User: The target is a gamma-butyrobetaine hydroxylase-like N-terminal domain-containing protein from Chloroflexota.

Target sequence: MMNNYLVPVSFLLDEEKRQLILTWSDEHESLHNWETLRWACPCAWCAGEGGQPGMLQSRQSLTSEETTLDNLQPVGRYGLTPIWEDGHKTGIYTFEKLRAMCECDECKKNASQAERYPKR

Starting minibinder: DMELVRMVERDYREVSRELGVNTITLDYLQQGDIYFFIFRYRNGKGLKKIAILLLPEEMKKNPELRRRRVREAIEKLLN

This is the structural model for those sequences.
């Protein structure tokens, strides 16, 4: 977790692997499986709001359309909105959240040792 | 900013020629002051696309960085 000024400089969508790779300003490449991203959608409908459970909390599985990532759009200078094949586009993922969600082996190792937001 | 678009298109054509590829297409989108350039490559395994987010002021001042970003994008699609 790094602080301040970690911004993506590119994103790669790979249909075969169903993965998103973000390249960041510190040259790290974070890896995000499309299905994992959809399950983590922070919008009020998916994740819930105001004490209401989100619609994804009771689901056992997601459809292909719900987990097919068509595009990403920047939101301000702080986040990205995935555009999904099912038409869903209401989740704003902050750069901080995306960087913390990286599924590469190095990031998974660090998360298990030092929690999601290491003090450094 | 049409100047940035022309610069990136030139880099794209030159890099494509140097790498001997004609299977990658280039588009761009503008959202406010942010430009992102979208390179698409489709093969038998599916579509890959990469978008690079460029700030016009920075890229006009740093043509070598701009060209490197274009080359890296194309190379990632080919790998």
């Amino acid at each position: 977790m790094m602080n301040n000024y970690l911004v993506p400089v590119s994103f790669l969508l790979d249909e075969e692997k169903r993965q998103l790779i973000l390249t960041w300003s510190d040259e790290h490449e974070s890896l995000h499986n499309w299905e994992t991203l959809r399950w983590a959608c922070p919008c009020a409908w998916c994740a819930g709001e105001g004490g209401q459970p989100g619609m994804l909390q009771s689901r056992q599985s997601l459809t292909s359309e719900e987990t097919t990532l068509d595009n990403l759009q920047p939101v301000g200078r702080y986040g990205l909105t995935p555009i999904w094949e099912d038409g869903h586009k209401t989740g704003i993922y902050t750069f901080e959240k995306l960087r913390a969600m990286c599924e590469c082996d190095e990031c998974k190792k660090n998360a298990s040792q030092a929690e999601r937001y290491p003090k450094r | 900013d049409m100047e940035l678009v022309r610069m990136v298109e030139r880099d794209y054509r030159e890099v494509s020629r140097e790498l001997g590829v004609n299977t990658i297409t280039l588009d761009y989108l503008q959202q406010g002051d942010i430009y992102f350039f979208i390179f698409r490559y489709r093969n038998g395994k599916g579509l890959k696309k990469i978008a690079i987010l460029l700030l016009p002021e920075e890229m006009k001042k740093n043509p070598e960085l701009r060209r490197r970003r274009v080359r890296e994008a194309i190379e990632k699609l080919l790998n």

Advisor: Every structure and shift in binding described here comes from computation, not measurement.

User: What's the likely effect of lysine in place of the binder's Gly46?

Advisor: A predicted loss in binding, so the starting sequence remains the working design. This loop glycine grazes the target's Glu15, while lysine grazes Glu16. Next door, binder Lys45 leaves Glu16 and the backbone of binder Leu47 loses a hydrogen bond to Glu15. The loop may need glycine's flexibility to position those neighbors.

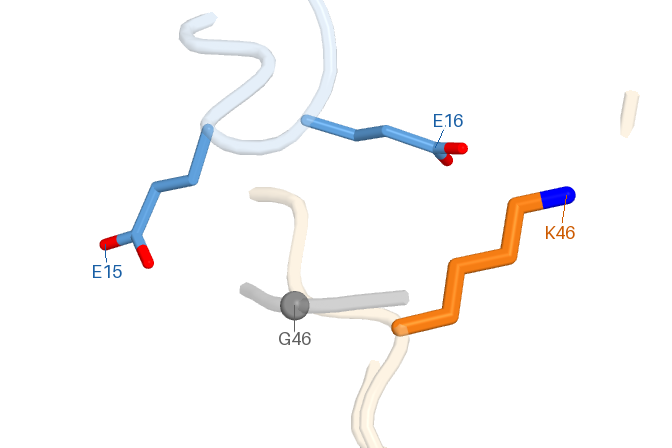
Lysine in place of Gly46, with the old side chain gray, the new one orange, and target Glu15 and Glu16 blue. In every panel, a dashed line is a polar contact in that particular model; a bond that most other predictions lack is treated as absent in the text.

User: What is the expected affinity change with glycine in place of Leu47?

Advisor: A predicted decrease. This position in the binder's third strand still pairs backbone to backbone with target Glu15, but its additional hydrogen bond to that residue disappears. Binder Lys45 and Ile50 also lose touch with target Glu16 and Ser10, respectively. Glycine may leave the strand too loose.

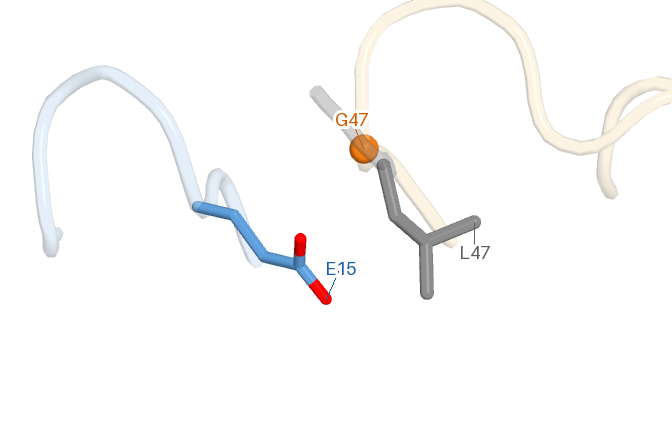
Glycine in place of Leu47, with target Glu15.

User: True or false: glutamine in place of Leu47 would cost the binder some binding.

Advisor: False; binding is predicted to hold, though the working design keeps leucine. Glutamine preserves both the pairing and the additional hydrogen bond with target Glu15. These come from the binder's backbone, which may be why a polar side chain can serve.

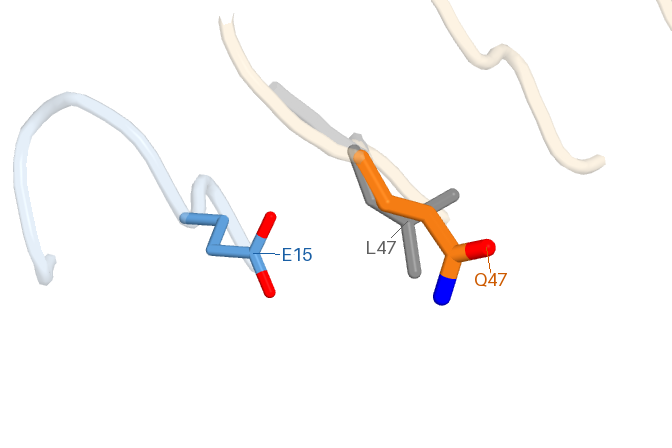
Glutamine in place of Leu47, with target Glu15.

User: Might a design with arginine in place of Gln31 and phenylalanine in place of Lys45 bind more poorly?

Advisor: No; predicted binding is similar, and neither change is kept. In the first strand, Gln31 hydrogen-bonds to the backbone of target Pro74, whereas arginine bonds to target Gln73 and rests against both residues. Phenylalanine lies against target Glu16, as the loop lysine does. The exchanges appear roughly even.

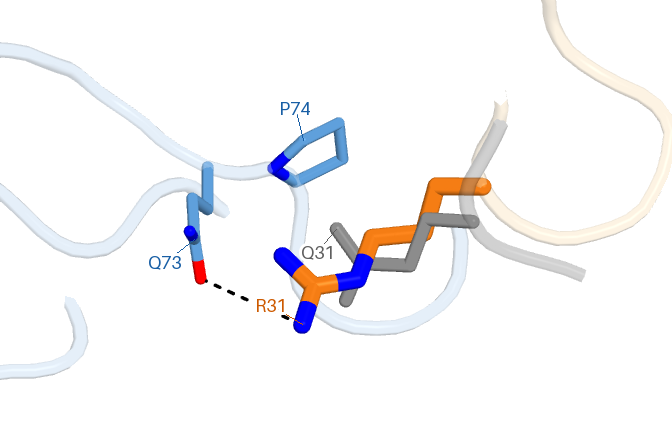
Arginine in place of Gln31, with target Gln73 and Pro74.

User: Evaluate lysine in place of Arg42 together with histidine in place of Gly46: better binder, worse binder, or equivalent?

Advisor: A worse binder, by prediction. Position 42, in the second strand, loses its faint contact with target Glu15, which histidine, like glycine, only skims. Binder Gln31 and Ile34 settle against target Pro74, but the binder loses Lys45's contact with Glu16, Ile50's with Ser10, and Leu47's additional bond to Glu15. This design alone cannot separate the two changes.

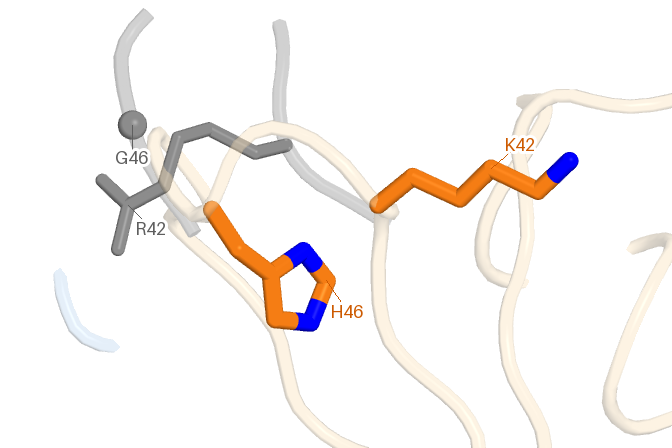
Histidine in place of Gly46 and lysine in place of Arg42, with the old binder laid onto the new pose.

User: Does lysine in place of Ala51 enhance binding to the target?

Advisor: No, it sharply reduces predicted binding. Ala51, in the third strand, pairs with the backbone of target Phe11 and nestles against that residue. Lysine keeps these contacts and adds hydrogen bonds to target Asn71 and the Leu72 backbone, while binder Leu47 gains packing against Glu15. Those gains don't explain the loss; perhaps burying a charge beside Phe11 costs more than they repay.

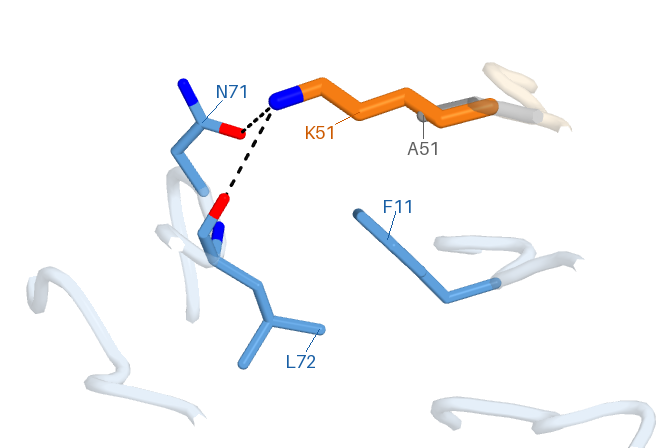
Lysine in place of Ala51, with target Phe11, Asn71 and Leu72.

User: What's the likely effect of asparagine in place of Leu47 plus isoleucine in place of Leu77?

Advisor: A predicted drop in binding. Asparagine keeps the pairing with target Glu15 but trades the additional bond for bonding and packing with Glu16. In the third helix, isoleucine loses leucine's slight touch on target Leu12. The binder gains contact with target Leu72 and Pro74, while its Lys45, Lys48 and Ile50 let go of Glu16, Asp14 and Ser10. Either change could be responsible.

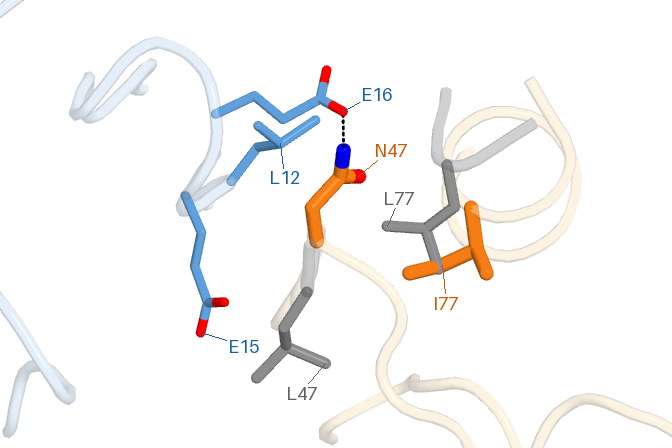
Asparagine in place of Leu47 and isoleucine in place of Leu77, with target Leu12, Glu15 and Glu16.

User: What is the expected affinity change with only lysine in place of Arg42?

Advisor: None to speak of is predicted, and arginine stays. Only the glancing contact with target Glu15 goes. This suggests that histidine at binder position 46 accounts for the loss when the two are combined.

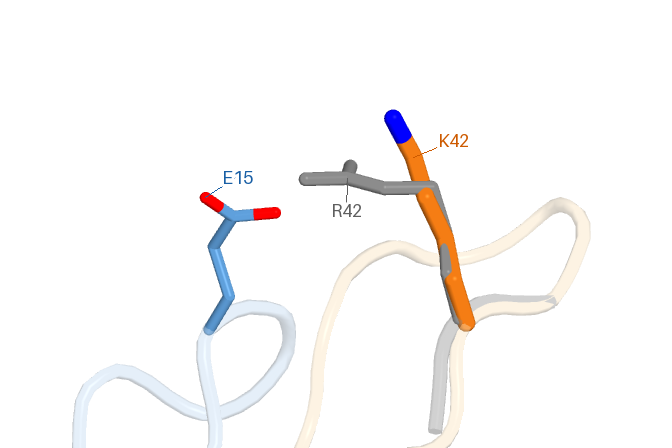
Lysine in place of Arg42, with target Glu15.

User: True or false: methionine in place of Ala51 would cost the binder some binding.

Advisor: False; it is predicted to gain binding, and this becomes the working design. Methionine keeps alanine's backbone pairing and packing with target Phe11, and binder Leu47 now leans on Glu15. That extra contact also appears with lysine at 51, so the likelier explanation is that a larger, uncharged side chain fills the hydrophobic space beside Phe11.

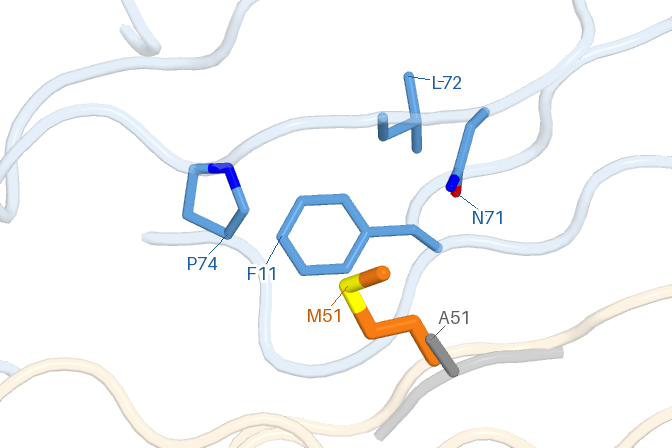
Methionine in place of Ala51, with target Phe11, Asn71, Leu72 and Pro74.

User: Might tyrosine in place of Phe36 and isoleucine in place of Met51 be expected to weaken binding?

Advisor: No; similar binding is expected, and the working design stands. In the second strand, Phe36 touches target Phe11 and Pro74, while tyrosine retains only Pro74. Isoleucine preserves methionine's pairing and packing with Phe11, consistent with a preference for nonpolar bulk at 51.

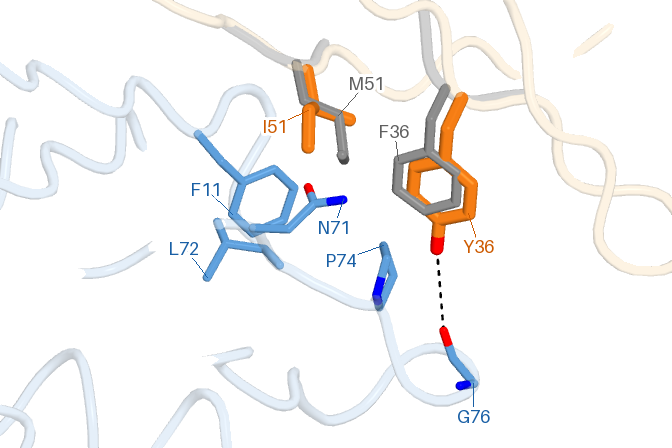
Isoleucine in place of Met51 and tyrosine in place of Phe36, with target Phe11, Leu72 and Pro74.

User: Evaluate tyrosines in place of both Lys45 and Leu47: better, worse, or equivalent?

Advisor: Equivalent in the predictions, so neither is adopted. Tyr45 takes over lysine's contact with target Glu16. Tyr47 retains all of leucine's interactions with Glu15 and adds a hydrogen bond to the backbone of target Leu69. Elsewhere, binder Arg69 stops resting against target Val9.

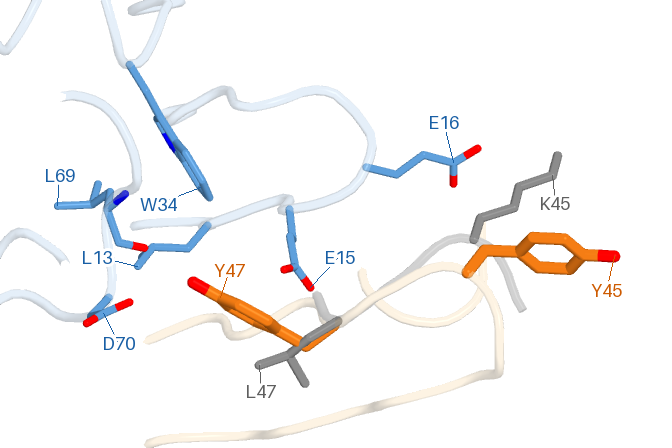
Tyrosines in place of Leu47 and Lys45, with target Glu15, Glu16 and Leu69.

User: Does phenylalanine in place of Leu47 enhance binding?

Advisor: No, it lowers predicted binding. The backbone pairing with target Glu15 survives, but the packing and additional hydrogen bond there do not, and binder Gln31 loses its bond to target Pro74. Tyrosine's hydroxyl may anchor a ring that otherwise fits poorly, although that design also changes position 45.

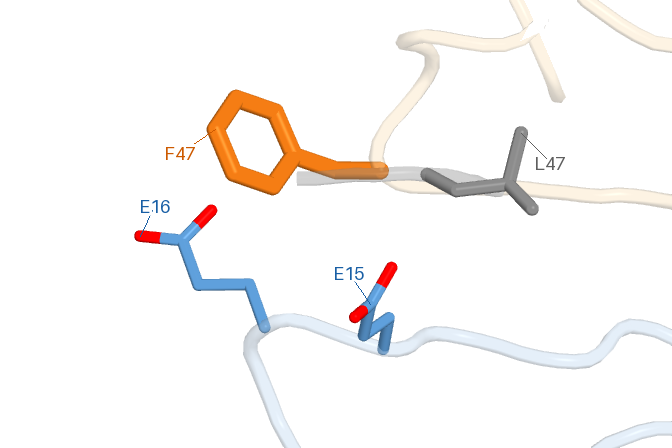
Phenylalanine in place of Leu47, with target Glu15 and Glu16.

User: What's the likely effect of arginine in place of Lys76?

Advisor: Likely no real change, leaving the working design as it is. From the third helix, either side chain forms a salt bridge with target Glu29 and a hydrogen bond to Thr23, as suits two long, positive residues. Arginine also lies against target Leu12, while binder Arg69 loses its packing with Val9.

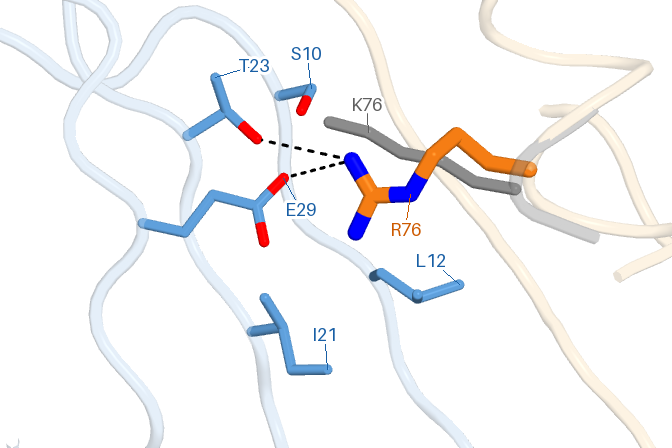
Arginine in place of Lys76, with target Leu12, Thr23 and Glu29.

User: What is the expected affinity change with methionine in place of Lys49 and arginine in place of Lys76?

Advisor: A predicted increase, and both enter the working design. In the third strand, methionine keeps lysine's pairing and packing with target Leu13, but exchanges a hydrogen bond to the Asp70 backbone for contact with Leu72. Arg76 holds target Glu29 and gains Leu12, without the bond to Thr23. Binder Leu53 gains packing with target Val9 as Arg69 loses it, and binder Ile52 leaves Ser10.

Since Arg76 alone makes little difference, Met49 probably drives the gain, perhaps because a nonpolar chain suits the two target leucines.

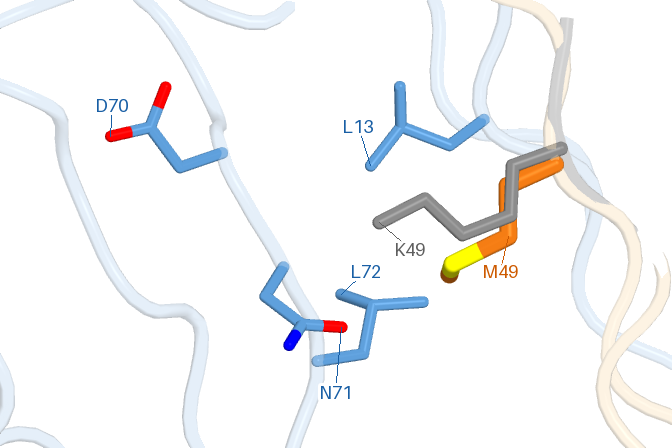
Methionine in place of Lys49, with target Leu13, Asp70, Asn71 and Leu72.

User: True or false: threonine in place of Gly46 with phenylalanine in place of Arg69 would cost some binding.

Advisor: True, a loss is predicted. Threonine only brushes target Glu15 and Glu16. In the third helix, phenylalanine cannot reproduce arginine's hydrogen bond to the target's Val9 backbone and finds no lasting contact. Binder Ile52 regains Ser10, but binder Arg42 loses a salt bridge it makes with Glu15 in the working design, and Lys45 and Met49 part from target Glu16 and Leu72. Either change may contribute.

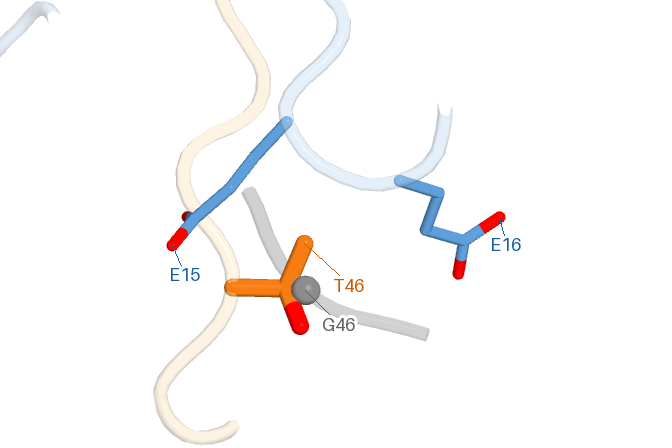
Threonine in place of Gly46, with target Glu15 and Glu16.

User: Might a design with glutamine in place of Asp33 and asparagine in place of Lys48 bind more poorly?

Advisor: No; computed binding is about the same, and neither is kept. Glutamine gives up the loop aspartate's salt bridge with target Arg77. In the third strand, asparagine swaps lysine's contact with target Asp14 for a hydrogen bond to the Glu15 backbone.

The binder also loses Leu47's pairing and Arg42's salt bridge with Glu15, plus Lys45's contact with Glu16. New packing may compensate, as its Leu47, Ile52 and Arg69 meet target Trp34, Ser10 and Val9.

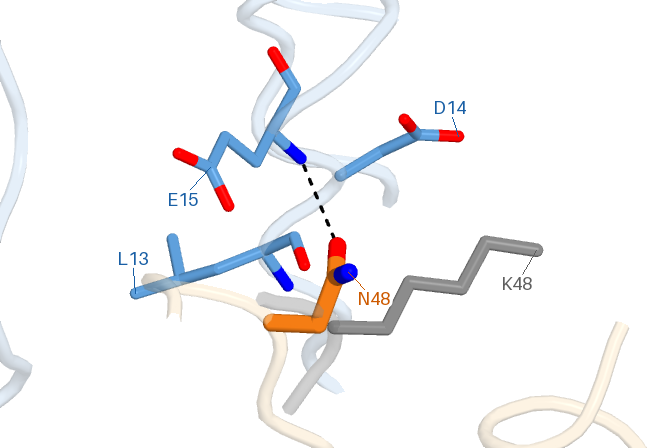
Asparagine in place of Lys48, with target Leu13, Asp14 and Glu15.

User: Which design is best overall, and what does this target want from a binder?

Advisor: The best carries Met49, Met51 and Arg76. It has a confidently modelled interface and is predicted to bind better than the start.

Final sequence: DMELVRMVERDYREVSRELGVNTITLDYLQQGDIYFFIFRYRNGKGLKMIMILLLPEEMKKNPELRRRRVREAIERLLN

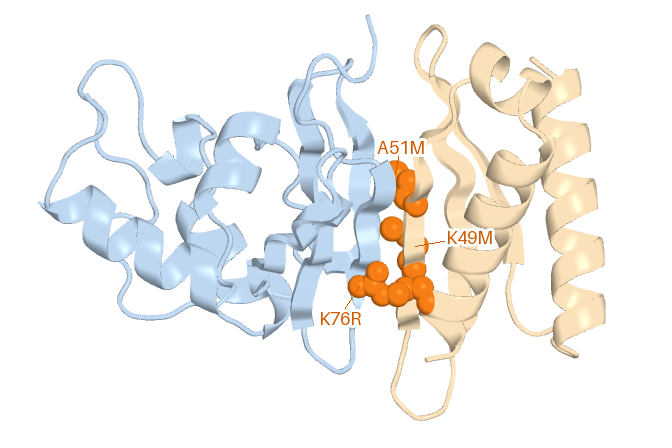
The whole final complex, with the target pale blue, the binder pale orange, and side chains that differ from the start as orange spheres.

The predictions favor a binder strand whose positions 47, 49, 51 and 53 pair with the backbone of target Glu15, Leu13, Phe11 and Val9. Along it, they favor sizeable nonpolar side chains at 49 and 51. In the final design, Met49 meets target Leu13 and Leu72, and Met51 meets Phe11, Leu72 and Pro74, a patch that binder Phe36 also helps cover. Binder position 76 can be lysine or arginine, offering a positive charge to target Glu29.

They also favor keeping the binder's Gly46, since every design replacing it fares worse, though only lysine is tried alone. At 47, leucine, glutamine and, in a paired change, tyrosine serve, all preserving the additional hydrogen bond to target Glu15. The choices to avoid are glycine, phenylalanine and possibly asparagine at 47, and above all lysine at 51, where predicted binding falls steeply despite new hydrogen bonds.